# Nanobody swaps against the ethyl tert-butyl ether degradation protein EthD

Target, EthD from Chitinophagaceae: MYKVTVLYEHPTDPDAFEKHFKEHHLPLAQAMARMSRIEITRFETSADGGKPAYYRMAEIFFTSKQVMEETMGSPEGQATINDLHNLTTTGVKILLGNVE

Starting nanobody binder, numbered sequentially along the chain: QVQLQESGGGLVQAGGSLRLSCAASGSLSSSFYSGWYRQAPGKQRELVAAIFISGYANYANSVKGRFTISRDNAANTVYLQMNSLKPEDTAVYYCNVLARDERGIYYLYWGQGTQVTVSS

A model of the two together, with the target as the first chain:
């Protein structure tokens, strides 16, 4: 199992982010038929009671790295990637790895 | 802030070739993804080719076998080699790059576009 983890930096307008994410971005991501699953997290306070380092996380699972690349390179994957500029101006961190 | 500058467009006869370049400025280290898109008058922007940091490349069916995307990491430049051009390839071509800054934060950047015109 291979995973792409997307960590969303805190948006300048969380209400606008949430609206676009739920109404547009997540439906685009869900159209990627060859992904195994997607898990969405909204972080609460950090363990020390402070502001969490990131706002939200998406974890996108694939059977292999090759399936990930083919899926992300598909029209549906590209539509999801291209929608990032509509969703966030504060950017994202992207982490890739094998699930053990 | 990263700026993308496309070059290499122009007028070419059907069957001809062009090589587009997309040069990134600024302090980007590497791109996760780079792509070429095109938009013909009255149509939506469509994917032409994409290349990932791994070197995996994907192509629209209409250009497979004719177009090749490549990356020169030392030059921070993405290329689109377009062979056997057809009038249907006439469009404004845009590059984009999903790239990280020095803090490791990814942003999606778009170029301004370059015109490709293929005459019959």
């Amino acid at each position: 199992m291979y995973k792409v983890t997307v960590l969303y930096e805190h948006p300048t307008d969380p209400d606008a982010f949430e609206k676009h994410f739920k109404e547009h971005h997540l439906p685009l991501a869900q159209a990627m038929a060859r992904m195994s699953r997607i898990e969405i997290t909204r972080f609460e306070t950090s363990a020390d009671g402070g502001k969490p380092a990131y706002y939200r996380m998406a974890e996108i699972f694939f059977t292999s790295k090759q399936v990930m690349e083919e899926t992300m390179g598909s029209p549906e994957g590209q539509a999801t990637i291209n929608d990032l500029h509509n969703l966030t101006t504060t950017g994202v961190k992207i982490l890739l790895g094998n699930v053990e | 802030q990263v700026q993308l500058q496309e070059s290499g467009g122009g007028l070419v006869q059907a069957g001809g070739s062009l090589r587009l370049s997309c040069a990134a400025s600024g302090s980007l280290s590497s791109s996760f993804y780079s792509g070429w898109y095109r938009q013909a008058p009255g149509k939506q922007r469509e994917l032409v080719a994409a290349i990932f940091i791994s070197g995996y490349a994907n192509y629209a069916n209409s250009v497979k076998g004719r177009f090749t995307i490549s990356r020169d990491n030392a030059a921070n430049t993405v290329y689109l080699q377009m062979n056997s051009l057809k009038p249907e390839d006439t469009a404004v071509y845009y590059c984009n790059v999903l790239a990280r800054d020095e803090r490791g934060i990814y942003y999606l950047y778009w170029g301004q576009g370059t015109q490709v015109t293929v005459s019959s």

All structures and effects described here are computational predictions, not measurements.

## Round 1: Y56F

The binder's Tyr56, in CDR2, rests against the target's helical residues Glu69 and Glu70. Swapping it for Phe leaves predicted binding about the same, so the starting design remains the baseline. Phe56 keeps both contacts, suggesting that the hydroxyl contributes little.

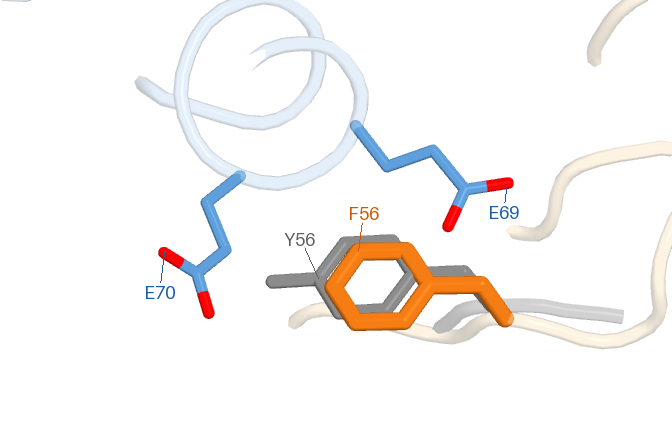
Y56F beside target Glu69 and Glu70, with the old side chain gray, the new one orange and target residues blue. Only one of the repeated predictions is pictured each time, with dashes for its possible hydrogen bonds; the discussion ignores those that don't recur across predictions.

## Round 2: Y33I

In CDR1, Tyr33 lies against the target's Gln78 and Ile81 and hydrogen-bonds to Gln78. With Ile here, predicted binding is much stronger, and this becomes the baseline.

Ile33 only grazes the target, and the binder's Asn58 loses a backbone hydrogen bond to target Gly73. However, binder Phe32 now reaches target Met72, and binder Leu47 reaches target Pro75. Removing the bulky ring may let these neighbours settle closer.

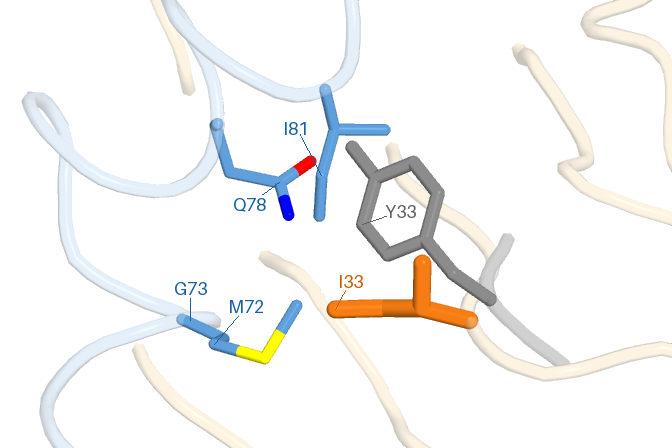
Y33I near target Met72, Gly73, Gln78 and Ile81.

## Round 3: I33G and I105L

Ile33 brushes the target's helices, while CDR3's Ile105 touches target Glu9 and Gly91. Together, the swaps make predicted binding much weaker, and both are dropped.

Leu105 extends its reach to target Val92 and Lys93, but Gly33 has no lasting contact, and binder Phe32 trades target Met72 for Ile94. Glycine may leave a gap or loosen CDR1, though neither swap is tested alone.

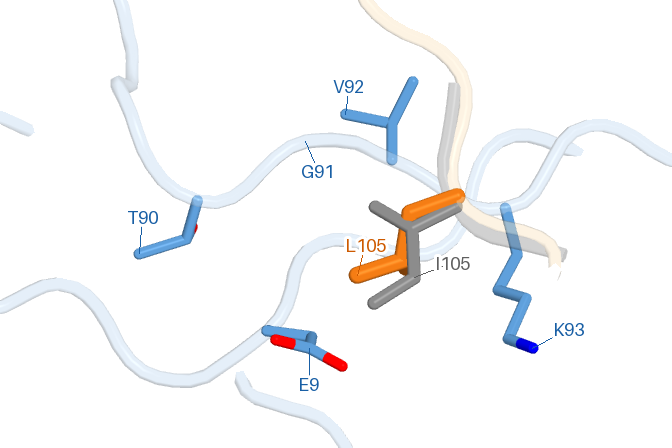
I105L near target Glu9, Gly91, Val92 and Lys93.

## Round 4: F52Y and Y56F

CDR2's Phe52 covers the target's Glu69, Met72 and Gly73, with Tyr56 alongside on Glu69 and Glu70. Predicted binding falls sharply, so the baseline stands.

The binder can no longer be placed reliably. Since Y56F was harmless earlier, suspicion falls on Tyr52, whose hydroxyl may not fit against the helix.

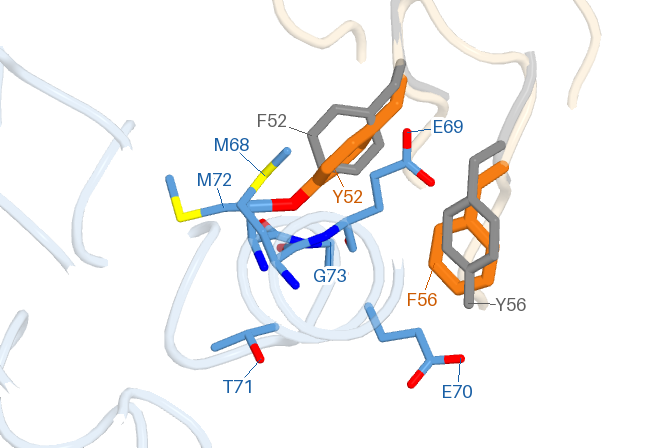
F52Y and Y56F near target Glu69, Glu70, Met72 and Gly73.

## Round 5: F32I, Y106V and L108S

Phe32 touches the target's Met72 and Leu96. In CDR3, Tyr106 lies along target Val92, Lys93 and Ile94, with a backbone-to-backbone hydrogen bond to Val92, and Leu108 meets target Asn82. The variant is predicted to bind far more weakly and is discarded.

No dependable complex emerges. All three side chains shrink, so lost packing is plausible, but the blame cannot be divided.

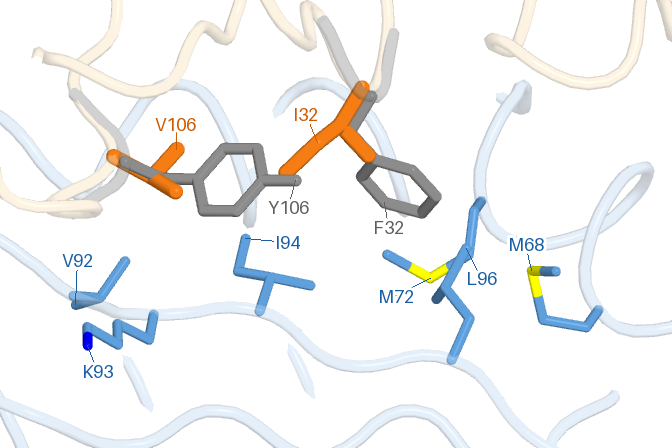
Y106V and F32I near target Met72, Val92, Ile94 and Leu96.

## Round 6: F52S and Y56K

Phe52 and Tyr56 together cover the target's Glu69, Glu70, Met72 and Gly73. Much weaker predicted binding follows, and the baseline is unchanged.

The binder's placement becomes uncertain. Lysine beside two glutamates looks attractive, but exposed salt bridges often yield little and probably cannot replace the surface of two rings.

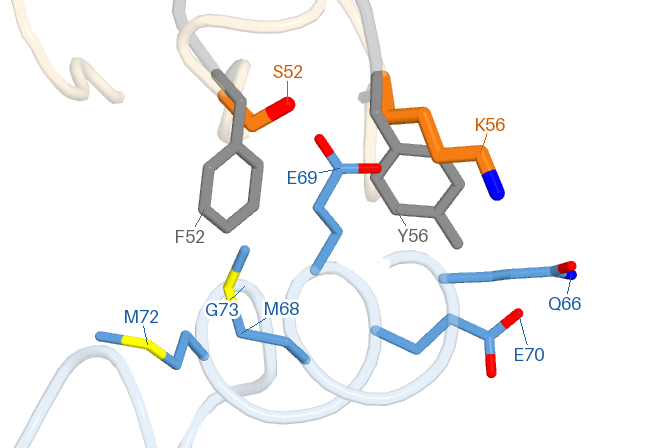
F52S and Y56K, laid onto the earlier design's pose, near target Glu69, Glu70, Met72 and Gly73.

## Round 7: N58S, Y106F and L108F

CDR2's Asn58 touches the target's Gly73, Tyr106 follows its Val92–Ile94 strand, and Leu108 meets its Asn82. Predicted binding is weaker, and none of these swaps is kept.

Ser58 hydrogen-bonds to the Gly73 backbone, and Phe108 adds target Ile81 and His85. Meanwhile, Phe106 loses target Lys93, and binder Leu47 leaves target Pro75. These mixed changes do not clearly explain the decline.

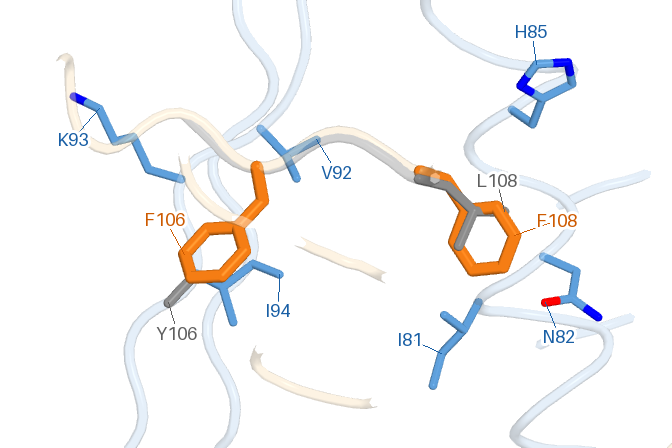
Y106F and L108F near target Ile81, Asn82, His85, Val92 and Ile94.

## Round 8: L98E

CDR3's Leu98 sits against the target's Ile94. Glutamate here makes predicted binding far weaker and is rejected. The complex has no trustworthy arrangement, probably because burying a charge against a hydrophobic surface is costly.

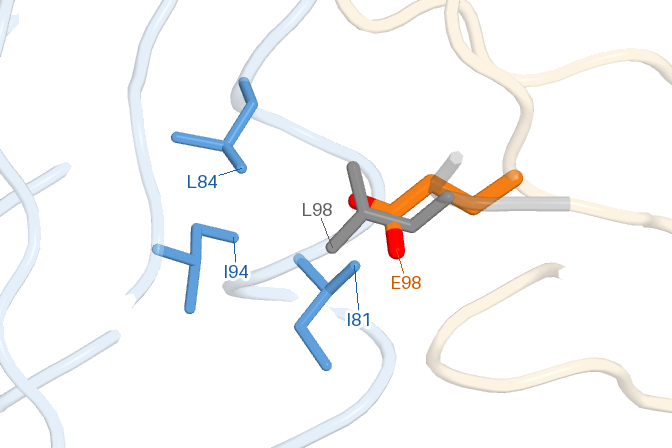
L98E near target Ile81, Leu84 and Ile94.

## Round 9: Y56F, E102P and Y107F

Tyr56 touches the target's Glu69 and Glu70. In CDR3, Glu102 has no lasting contact, and Tyr107 rests on the target loop at Thr90 and Gly91. Predicted binding is stronger, so all three swaps enter the baseline.

Both phenylalanines keep the tyrosines' partners, and Pro102 stays clear of the target, leaving the gain unexplained by contacts. Proline might stiffen CDR3, but its effect is not isolated.

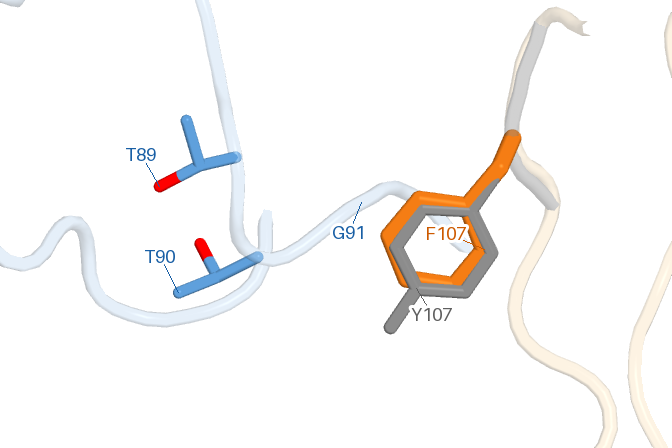
Y107F beside target Thr89, Thr90 and Gly91.

## Round 10: S31I and F52L

CDR1's Ser31 makes no persistent contact, whereas Phe52 touches the target's Glu69, Met72 and Gly73. The pair strengthens predicted binding and is carried forward.

Ile31 remains off the target, and Leu52 keeps only Glu69. Yet binder Ile33 now leans on target Met72, binder Phe32 gains target Ile94, and binder Asn58 recovers its hydrogen bond to Gly73. A smaller hydrophobe at 52 may give them room, although Ile31 could also contribute.

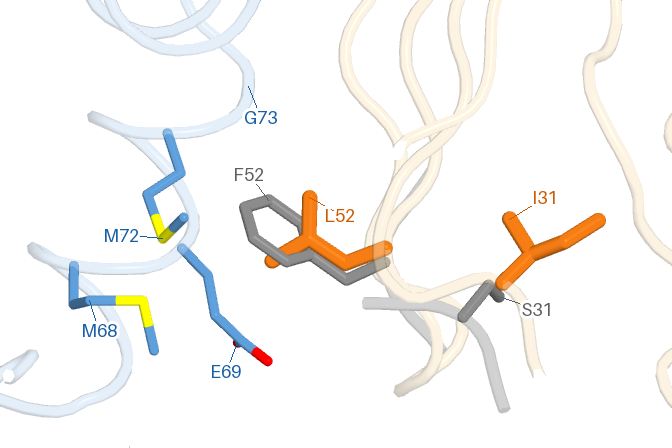
F52L and S31I near target Glu69, Met72 and Gly73.

## Round 11: A99P, F107R and L108P

Within CDR3, Ala99 has no regular target contact, Phe107 covers target Thr90 and Gly91, and Leu108 touches target Asn82 and His85. Predicted binding hardly moves, and the baseline stays.

Arg107 exchanges ring packing for a hydrogen bond to the backbone of target Thr89. Pro108 adds target Leu84, while Pro99 stays out of contact. Binder Phe32 and Ile33 each lose a partner, so gains and losses may cancel.

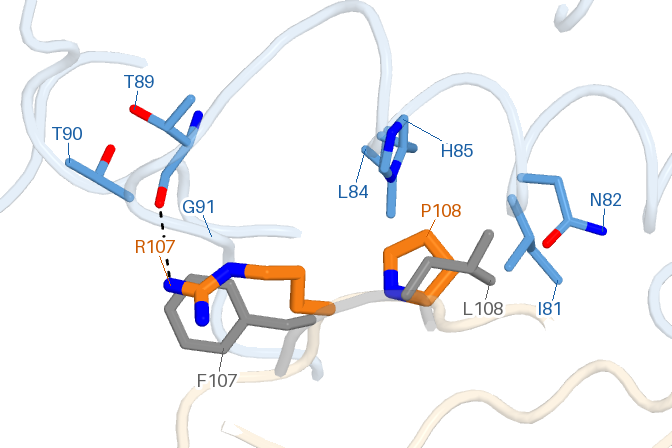
L108P and F107R near target Asn82, Leu84, His85, Thr89 and Thr90.

## Round 12: A50L, Y106Q and L108K

CDR2's Ala50 touches the target's Gln78, Tyr106 lines its strand, and Leu108 meets its Asn82 and His85. This combination is much weaker in predicted binding and is set aside.

The model finds no convincing placement. Crowding at 50, loss of the ring at 106 and new charge at 108 are all possible causes.

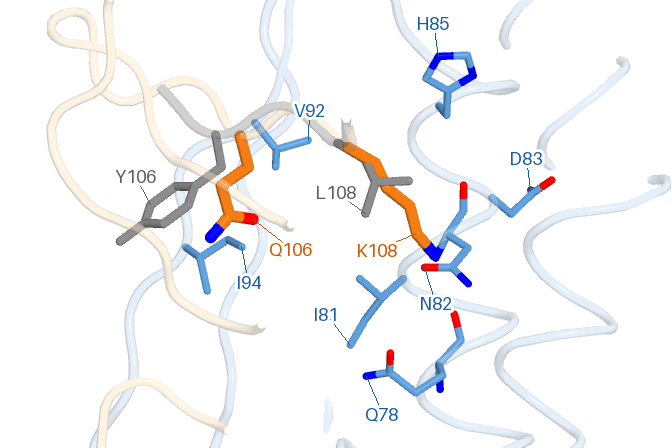
Y106Q and L108K, laid onto the earlier design's pose, near target Asn82, His85, Val92 and Ile94.

## Round 13: I33K

Ile33 now contacts the target's Met72 and Ile81. Lysine gives essentially unchanged predicted binding, so Ile stays.

Lys33 gives up Met72 but keeps Ile81 and hydrogen-bonds to target Gln78 and Asn82. Its flexible hydrocarbon stem probably stands in for isoleucine while its tip finds polar partners.

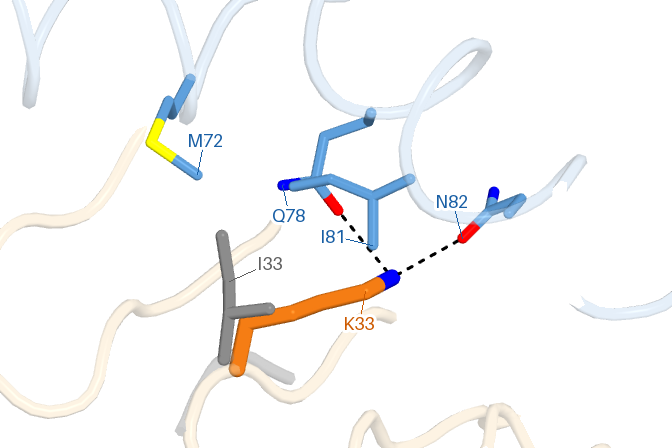
I33K near target Met72, Gln78, Ile81 and Asn82.

## Round 14: F56L and F107Y

Phe56 rests on the target's Glu69 and Glu70, and Phe107 on its Thr90 and Gly91. Predicted binding weakens greatly, and neither swap is retained.

Leu56 only skims Glu70, Tyr107 shifts to target Lys93, and several neighbouring contacts disappear. Earlier baselines tolerated Tyr107, which points tentatively to the missing ring at 56.

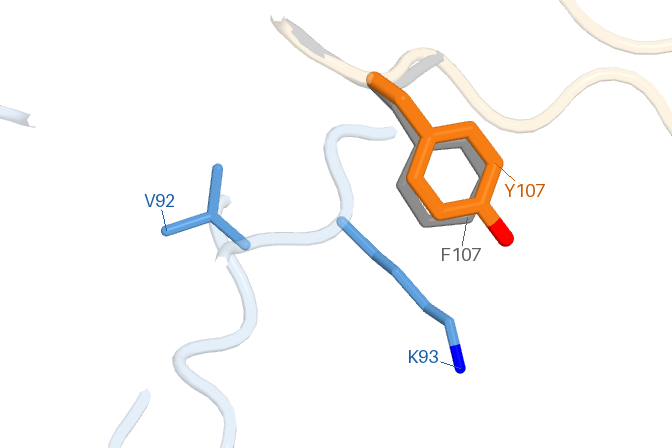
F107Y near target Val92 and Lys93, with the old binder laid onto the new pose.

## Round 15: S29G and F107R

CDR1's Ser29 lacks a steady partner, while Phe107 covers the target's Thr90 and Gly91. The result is weaker predicted binding, so the baseline holds.

Gly29 remains out of contact. Arg107 hydrogen-bonds to the backbone of target Thr89 and Thr90, while binder Phe32 loses target Ile94 and binder Tyr106 loses target Lys93. Arginine appeared in a neutral variant in round 11, so its effect may depend on the accompanying prolines, or Gly29 may loosen CDR1.

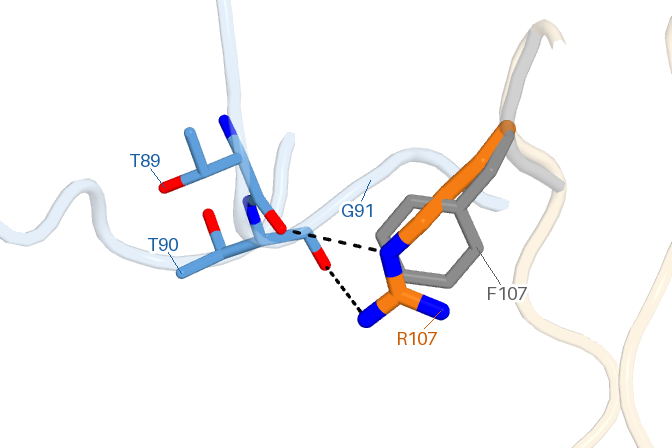
F107R beside target Thr89, Thr90 and Gly91.

## Round 16: F107N and L108Y

Phe107 sits on the target's Thr90 and Gly91, next to Leu108 on its Asn82 and His85. Predicted binding is far weaker, and both swaps are abandoned.

Asn107 scarcely reaches the loop. Tyr108 gains target Ile81 and a hydrogen bond to Asn82, but the binder's framework Trp110 loses Asn82. Poor coverage at 107, crowding at 108 or both may be responsible.

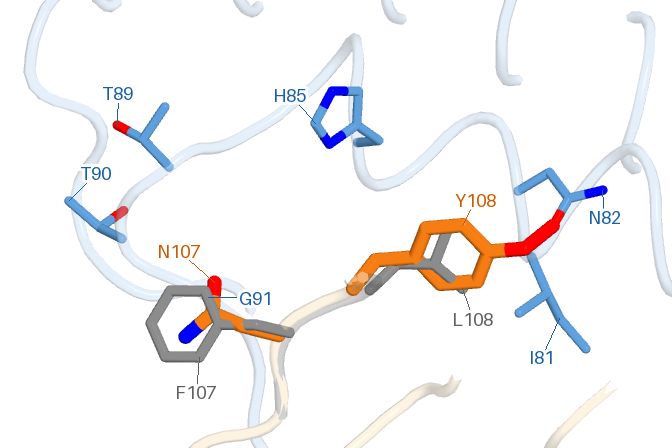
L108Y and F107N near target Ile81, Asn82, His85, Thr90 and Gly91.

## What this target wants from a binder

The best design comes from round 10 and carries S31I, Y33I, F52L, Y56F, E102P and Y107F. Its modelled interface is confident, and its predicted binding is much stronger than the starting nanobody's.

Final sequence: QVQLQESGGGLVQAGGSLRLSCAASGSLSSIFISGWYRQAPGKQRELVAAILISGFANYANSVKGRFTISRDNAANTVYLQMNSLKPEDTAVYYCNVLARDPRGIYFLYWGQGTQVTVSS

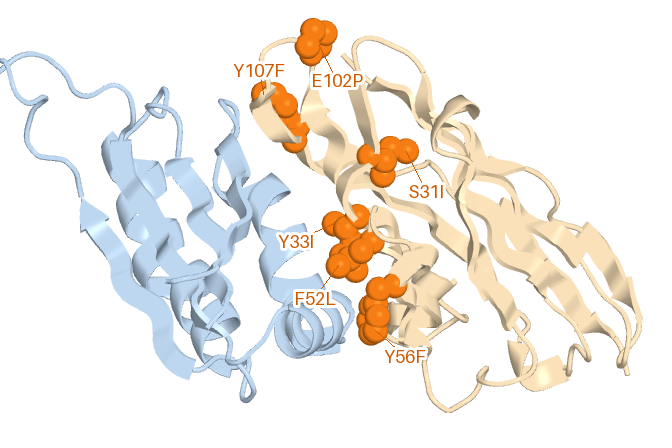
The final complex, with the target pale blue, the binder pale orange and side chains that differ from the start as orange spheres.

Along the target's helices, the predictions favor a ring at binder position 56, a hydrophobe such as Leu at 52, and Ile or Lys over Tyr at 33. The binder's Tyr37, Ser54, Asn58 and Asn96 supply hydrogen bonds to target Gln78, Glu69, Gly73 and Asn82, though their individual importance is untested.

Toward the target's strands and neighbouring loop, they favor keeping binder Phe32, Leu98 and Phe107, along with Tyr106 and its backbone bond to target Val92. Leu or Pro appears acceptable at 108.

The clearest thing to avoid is glutamate at 98. Combined swaps also argue, less directly, against Gly at 33, Tyr or Ser at 52, Asn at 107 and aromatic rings at 108. Throughout, extra hydrogen bonds are a poor guide to predicted binding, and the fit of neighbouring residues appears to matter more.